Interviewer: A lone phenylalanine sits among the glycines, prolines and charged side chains of this site on methylmalonyl-CoA epimerase (MCEE), our target.

The target sequence is: MGEETRLRHVAVAVKSIDTALPLWEALGLRLRHTEGVPSEGVRTAHLAAGGAEVELLEPLADDSPVGRFLAKQGPGLHHVALEVPDLSAALDRCSAAGLEPLGGGARDGTEGTRVAFFHPRDTGGVLLELVEPAPKPV

The starting minibinder is: MSEKIVKKAKKQAKKMGKAYYKSEVKDEEEADELTDRMDKIIDNYPLEEKVEKYLEDNDLEELDEFEFDYFIMNVMSDLEKIFDEKLKSR

The predicted pose of the binder on its target:
């Protein structure tokens, strides 16, 4: 129960959530919510996709991370997030395999999560996020 | 080399803060006030020390776009925390 790595979301960089959203909804994905994320410089839309999500990332500024991504590559797949039960243990296994995350470790994510990112040069071209979910309330 | 990264990071942090408040705060005067307050926090943030530590800790001489993006996310997270703390002290 939550003891295995699972797909958490795929994130798609878009110029505008409003413009992109109708196609995804026509494909049957339900919008759960949108939010602004100041530390990442984006507005996000979270679409239910079975047990995972599609996240649409709209940049708040042209030279923010996603804004620069759009300028160089256009709209498209930005990153993949995997949910892991124990981020510290996962990073130790990665380190033993010669893989180090950006910044050498984990950081705090949104809503009590812990996150780490792996550079696309180490993953075959995909920015990879690992997410440890927040502890469940008692 | 770290001086160049510091200037780039400061400029980007200010742009990201401004874009956030302009996008998420309906009242334009309030958005401008929040932007000005964040700009002051950014001006006093020890970016040079943070850049140098990041480069040293990761055995890097420069930041490519992904390292820079990760770094700036960390900076912005710190700035939000400082901003929230200053709001509580009013």
């Amino acid at each position: 129960m939550g003891e295995e790595t699972r797909l958490r979301h795929v994130a798609v960089a878009v110029k505008s959530i409003d413009t992109a959203l109708p196609l995804w909804e026509a494909l049957g994905l339900r919008l759960r919510h949108t939010e602004g994320v100041p530390s990442e410089g984006v507005r996000t839309a979270h679409l239910a996709a079975g047990g995972a999500e599609v996240e649409l990332l709209e940049p708040l500024a042209d030279d923010s991370p996603v804004g620069r991504f759009l300028a160089k590559q256009g709209p498209g797949l930005h990153h993949v997030a995997l949910e892991v039960p124990d981020l510290s243990a996962a990073l130790d296994r990665c380190s033993a395999a010669g893989l180090e995350p950006l910044g050498g470790g984990a950081r705090d994510g949104t809503e009590g999560t812990r996150v780490a990112f792996f550079h696309p040069r180490d993953t075959g071209g995909v920015l990879l996020e690992l997410v440890e979910p927040a502890p469940k309330p008692v | 080399m770290s001086e160049k990264i510091v200037k780039k990071a400061k400029k980007q942090a200010k742009k990201m803060g401004k874009a956030y408040y302009k996008s998420e705060v309906k009242d334009e005067e309030e958005a401008d006030e929040l932007t000005d307050r964040m700009d002051k926090i950014i001006d006093n943030y020890p970016l040079e020390e943070k850049v140098e530590k990041y480069l040293e800790d990761n055995d890097l001489e420069e930041l490519d776009e992904f390292e820079f993006d990760y770094f700036i996310m960390n900076v912005m997270s710190d700035l939000e925390k400082i901003f929230d703390e200053k709001l509580k002290s009013r």

What are we judging from?

Designer: All the structures and binding effects here are predicted, not measured. That phenylalanine is the target's Phe117, and the binder approaches the site mainly through its first and fourth helices. Each trial edits the running best, initially the starting design.

Interviewer: Is D64P/Y70D an upgrade?

Designer: No, a predicted downgrade. The binder's loop residue Asp64 hydrogen-bonds to target His119 and forms a salt bridge with Arg121; proline keeps neither. In helix 4, Tyr70 rests against the target's Leu102, Gly103, Arg107 and Phe117, a surface the short, charged aspartate hardly reaches. Either loss could be responsible.

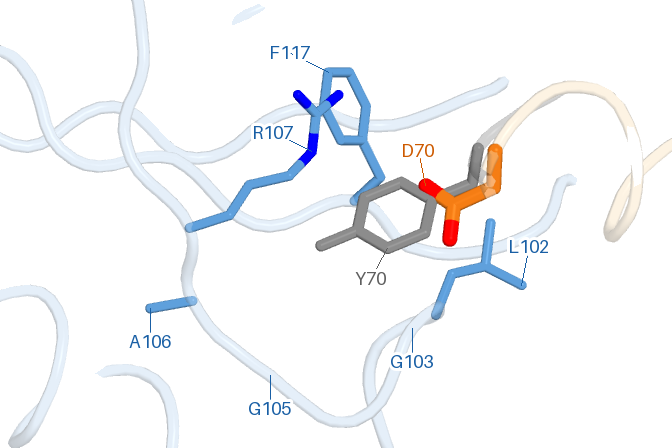
Y70D near target Leu102, Gly103, Arg107 and Phe117, with the old side chain gray, the new one orange and the target blue. Throughout, dashed lines are the polar contacts of just the one model drawn; the text counts only contacts that most of the models share.

Interviewer: Does K15S/M73I damage binding?

Designer: It doesn't; predicted binding improves. In helix 1, Ser15 replaces lysine's salt bridge to target Asp63 with a hydrogen bond. In helix 4, Ile73 keeps methionine's contact with target Glu40 and trades Phe117 for Ser39. Less flexible side chains may cost less to fix in place, though neither edit is isolated. This becomes the running best.

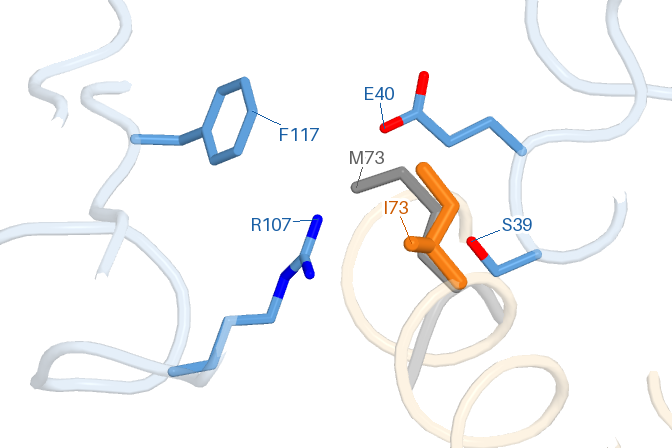
M73I beside target Ser39, Glu40, Arg107 and Phe117.

Interviewer: With L34Y/S77K, is binding tightened or loosened?

Designer: Seemingly neither, in the prediction. Position 34, in helix 2, makes no lasting target contact either way. In helix 4, Ser77 grazes target Ser39, whereas lysine lies against Arg107. The binder's Tyr70 and Ile73 also gain contacts with that arginine, but its Glu24 loses a salt bridge to target Arg43. These changes may cancel, and the running best stands.

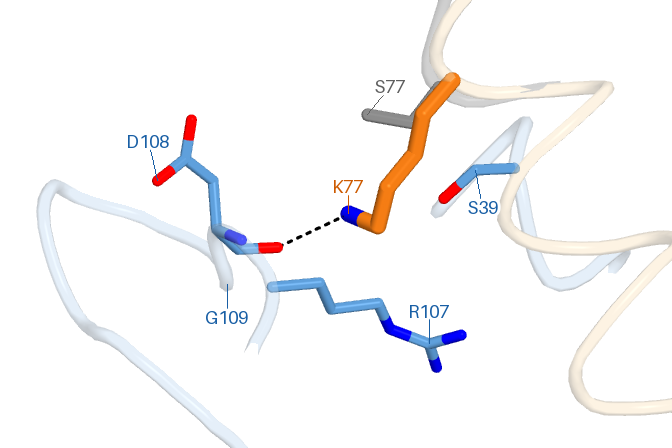
S77K among target Ser39, Arg107 and Asp108.

Interviewer: Is N58L/D64L an upgrade?

Designer: No, a large predicted downgrade. Asn58, in helix 3, touches target Gly103 and hydrogen-bonds to the Gly104 backbone, while Asp64 holds target His119 and Arg121. Leucine side chains can form none of those polar bonds. The variant has no reliable modelled placement, so I can't describe its contacts.

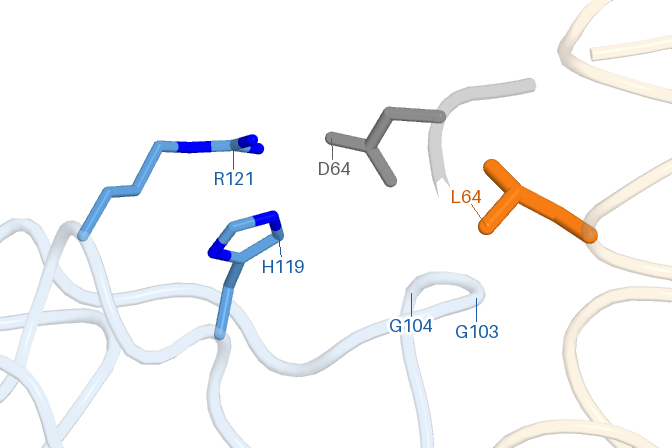
D64L, with the variant laid onto the earlier design's pose, near target His119 and Arg121.

Interviewer: Does E28D/Y70F damage binding?

Designer: It doesn't; predicted binding is stable, and the running best stays. Position 28, in helix 2, lacks a steady target contact before and after. Phe70 covers the same target residues as tyrosine but lacks the hydroxyl, and a hydrogen bond to the target's Gly105 backbone disappears. That suggests the ring matters more than the hydroxyl.

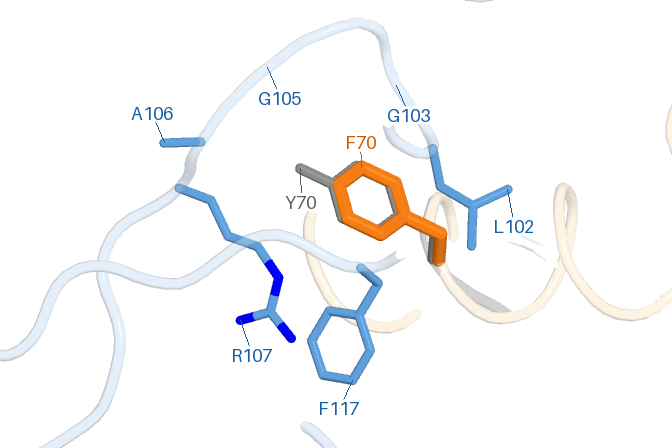
Y70F beside target Leu102, Gly103, Gly105, Arg107 and Phe117.

Interviewer: Does M16E/Y70M tighten or loosen binding?

Designer: It loosens it greatly, by the look of the prediction. Met16, in helix 1, nestles against target Glu40, Ser64 and Pro65. Glutamate keeps only Ser64 and may be repelled by Glu40. Met70 retains target Leu102 and Phe117 but loses Gly103, Arg107 and the Gly105 bond, so a flexible chain seems a poor substitute for a flat ring. Both edits could contribute.

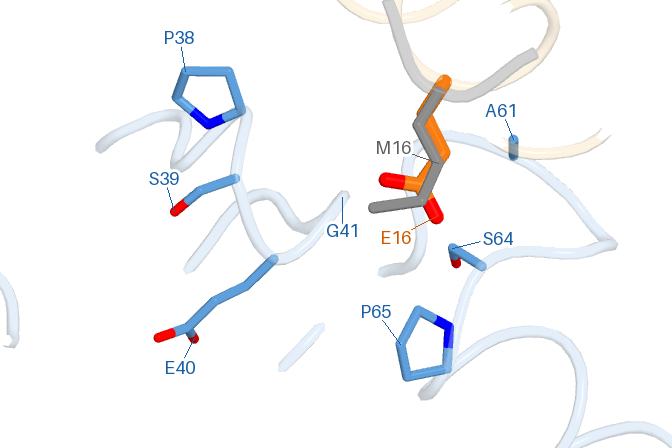
M16E near target Glu40, Ser64 and Pro65.

Interviewer: Is N58H/D64Y an upgrade?

Designer: No, it's computed to be a downgrade. His58 still touches target Gly103, and its hydrogen bond goes to that residue's backbone instead of Gly104's. Tyr64, however, finds no lasting partner where aspartate held target His119 and Arg121. I suspect that loss, although the edits come together.

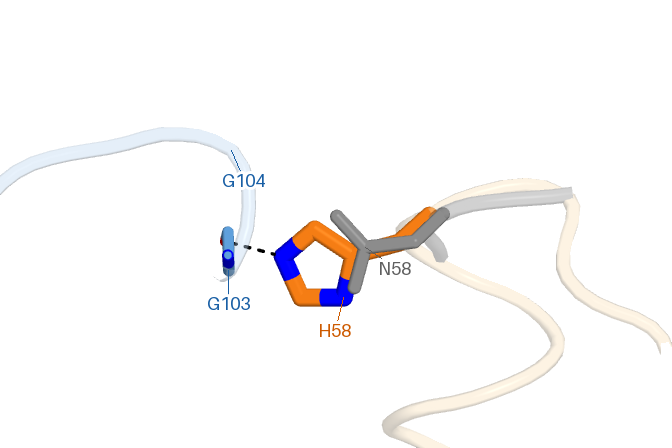
N58H beside target Gly103 and Gly104.

Interviewer: Assess whether D64E/M76I damages binding.

Designer: It does; predicted binding suffers. Glu64 keeps the salt bridge to target Arg121 but loses the His119 hydrogen bond. In helix 4, Ile76 meets target Ser39 just as methionine does. Glutamate's extra carbon may misplace the carboxylate, suggesting that charge alone isn't enough.

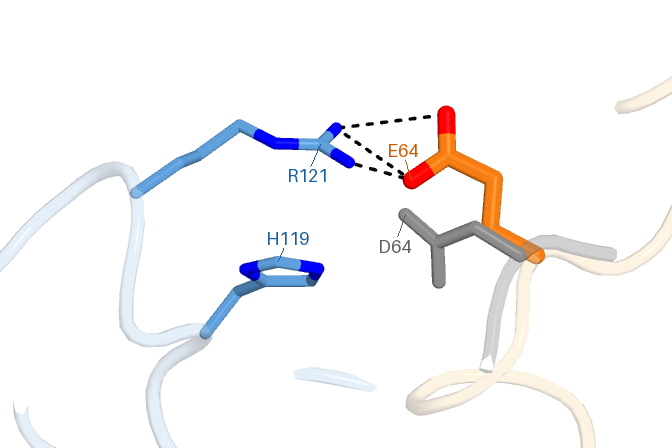
D64E beside target His119 and Arg121.

Interviewer: With D64N/S77T, is binding tightened or loosened?

Designer: Much loosened, going by the model. Asn64 has nearly aspartate's shape but no charge, and only brushes target His119 and Arg121. Thr77, like serine, scarcely reaches target Ser39. The binder's Tyr54 also loses its hydrogen bond to the target's Gly103 backbone. Position 64 seems to need both charge and the right length, though threonine's branching could also strain helix 4.

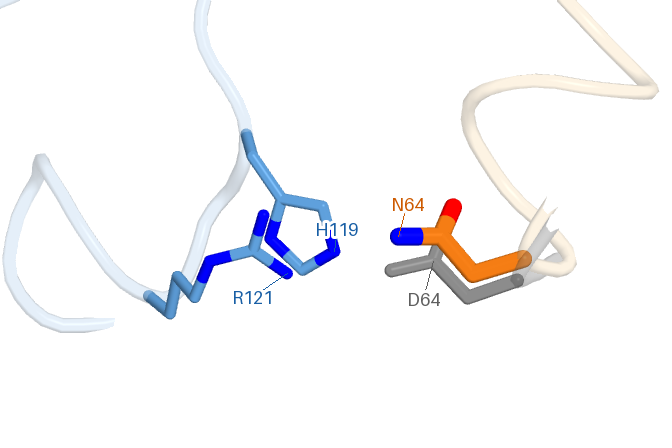
D64N beside target His119 and Arg121.

Interviewer: Is Y20M/F68Y an upgrade?

Designer: No, the prediction is a downgrade. Tyr20, in helix 1, spreads across target Gly36, Pro38 and Leu60; methionine keeps only Pro38. Position 68, in helix 4, leans on target Arg68 with either ring. The binder's Glu24 also loses its salt bridge. Reduced coverage at position 20 is a plausible cause.

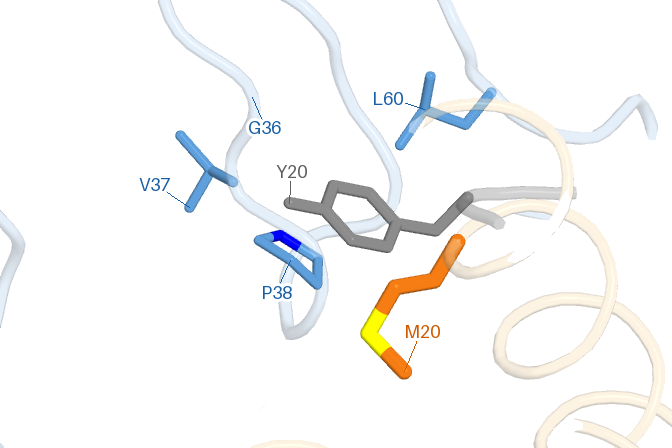
Y20M near target Gly36, Pro38 and Leu60.

Interviewer: Does A19G/S77K damage binding?

Designer: It doesn't; modelled binding improves, giving a new running best. Ala19, in helix 1, contacts target Leu60 and Ala61, while glycine only skims Leu60. Lys77 reaches the target's Asp108 backbone with a hydrogen bond that serine doesn't make, and the binder's Tyr70 and Ile73 gain contacts with target Arg107. Since S77K makes no net difference alongside L34Y, I can't credit lysine alone. The smaller glycine may let the binder settle differently.

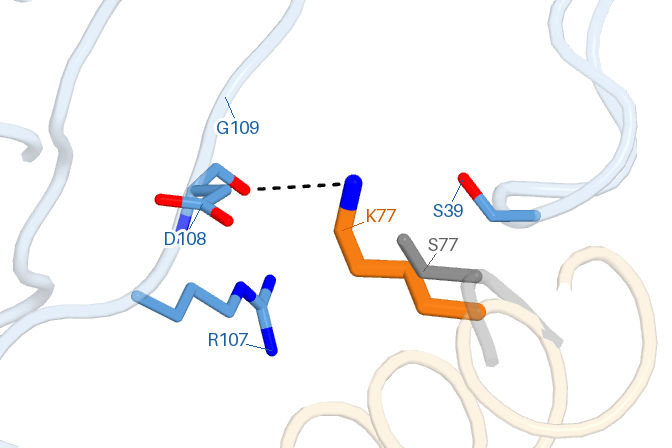
S77K near target Ser39, Arg107 and Asp108.

Interviewer: Does E65V/E67M tighten or loosen binding?

Designer: It's predicted to loosen it. These helix 4 glutamates form salt bridges, Glu65 with target Lys72 and Glu67 with Arg121, and Glu67 also lies against target Leu102. Their uncharged replacements make only glancing contacts. Binder Lys77 gains bonds to target Ser39 and Glu40, apparently too little to compensate.

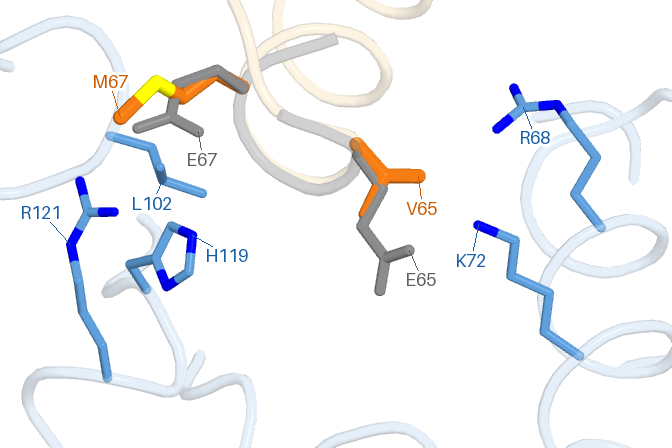
E67M and E65V near target Arg68, Lys72, Leu102 and Arg121.

Interviewer: Is E24Y/K77Q an upgrade?

Designer: No, more of a predicted sidegrade, so it isn't kept. In helix 1, Tyr24 exchanges glutamate's salt bridge to target Arg43 for packing against Gly36, Arg43 and Leu60, plus a hydrogen bond to the Gly36 backbone. Gln77 preserves the bond to target Asp108, so that needs no positive charge. The binder's Tyr70 and Ile73 lose some contact with target Arg107, perhaps offsetting any gain.

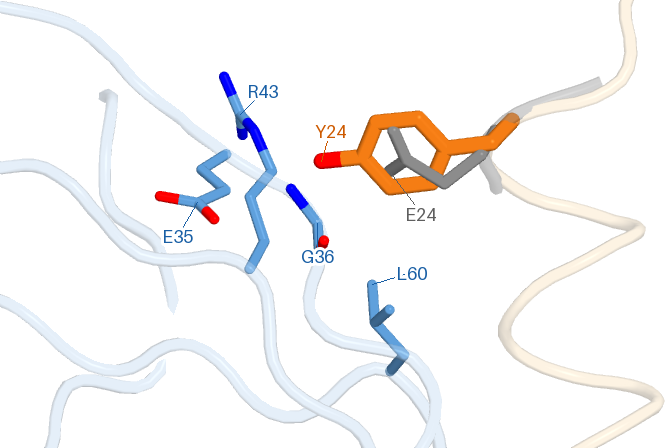
E24Y beside target Gly36, Arg43 and Leu60.

Interviewer: Assess whether Q12A/E80I damages binding.

Designer: It doesn't; computed binding improves, and this becomes the running best. In helix 1, Ala12 gives up glutamine's hydrogen bonds to target Arg68 and the Asp63 backbone. In helix 4, Ile80 keeps glutamate's packing against target Pro38 and Ser39 but loses a hydrogen bond to the Ser39 backbone. Binder Phe68 gains contact with target Arg68, while Ser15 lets go of Asp63. The contacts don't readily explain the gain, though a nonpolar side chain may suit the proline surface better.

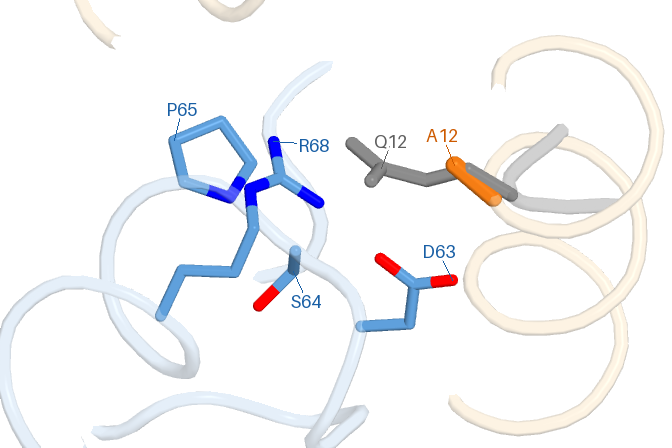
Q12A near target Asp63 and Arg68.

Interviewer: With F66A/I72L, is binding tightened or loosened?

Designer: Neither, as far as the prediction shows, and the running best holds. Both sit in helix 4. Ala66 keeps phenylalanine's contact with target His119 but loses Pro120, while Leu72 settles against target Pro65, which isoleucine only grazes. The binder's Tyr54 and Asn58 also lose contacts with the target's glycine loop. Gains and losses may balance.

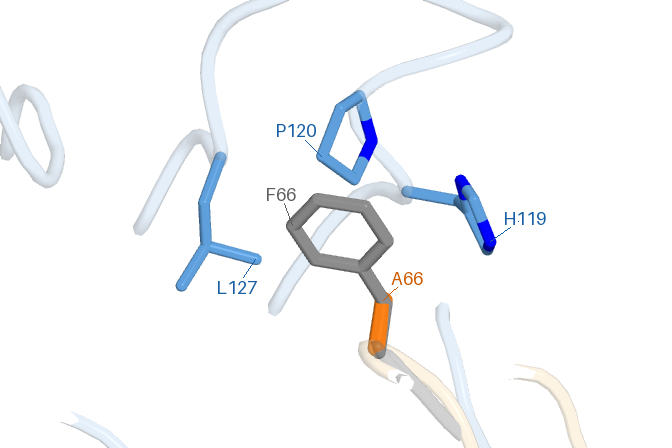
F66A near target His119 and Pro120.

Interviewer: Is K11E/D69F an upgrade?

Designer: No, a steep predicted downgrade. Position 11, in helix 1, hardly touches target Asp63 either way, though glutamate puts a like charge nearby. In helix 4, Phe69 keeps aspartate's contact with target Pro65 and adds Phe117 and Leu127, but forfeits the salt bridge to Arg68. The binder's Tyr54, Asn58 and Glu67 also lose contacts around target Leu102 to Gly104. The bulky ring may push its neighbours out of position.

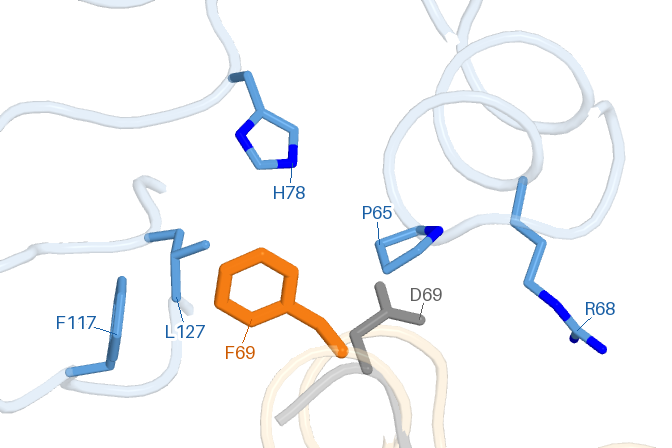
D69F among target Pro65, Arg68, Phe117 and Leu127.

Interviewer: Which design comes out best overall?

Designer: The one carrying K15S/M73I, A19G/S77K and Q12A/E80I. It is predicted to bind far better than the start, with a confidently modelled interface.

Its sequence is: MSEKIVKKAKKAAKSMGKGYYKSEVKDEEEADELTDRMDKIIDNYPLEEKVEKYLEDNDLEELDEFEFDYFIINVMKDLIKIFDEKLKSR

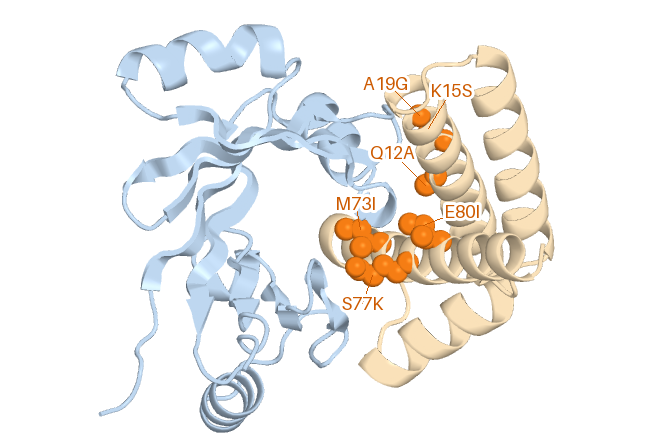
The final complex, with the target pale blue, the binder pale orange and side chains that differ from the start as orange spheres.

Interviewer: What does this target want from a binder?

Designer: The predictions favor acidic side chains facing its basic ones: binder Asp64 at target His119 and Arg121, Glu65 at Lys72, and Asp69 at Arg68. Every variant replacing Asp64 fares worse, though always with a companion edit.

They favor an aromatic ring at binder position 70, tyrosine or phenylalanine, over target Leu102, Gly103, Arg107 and Phe117. Binder Tyr20 covers target Gly36 and Pro38, Met16 meets Glu40 and Pro65, and polar Asn58 bonds to the glycine loop's backbone.

The improving pairs bring small residues to binder positions 12, 15 and 19, isoleucines to 73 and 80 near target Ser39, and a long hydrogen-bond donor to 77. Positions 24 and 66 look more tolerant.

The predictions argue against neutralizing those acidic residues, lengthening Asp64, replacing the rings at 20 and 70 with nonaromatic side chains, putting an acid at 16, or adding bulk at 69, even when it brings more hydrophobic contact.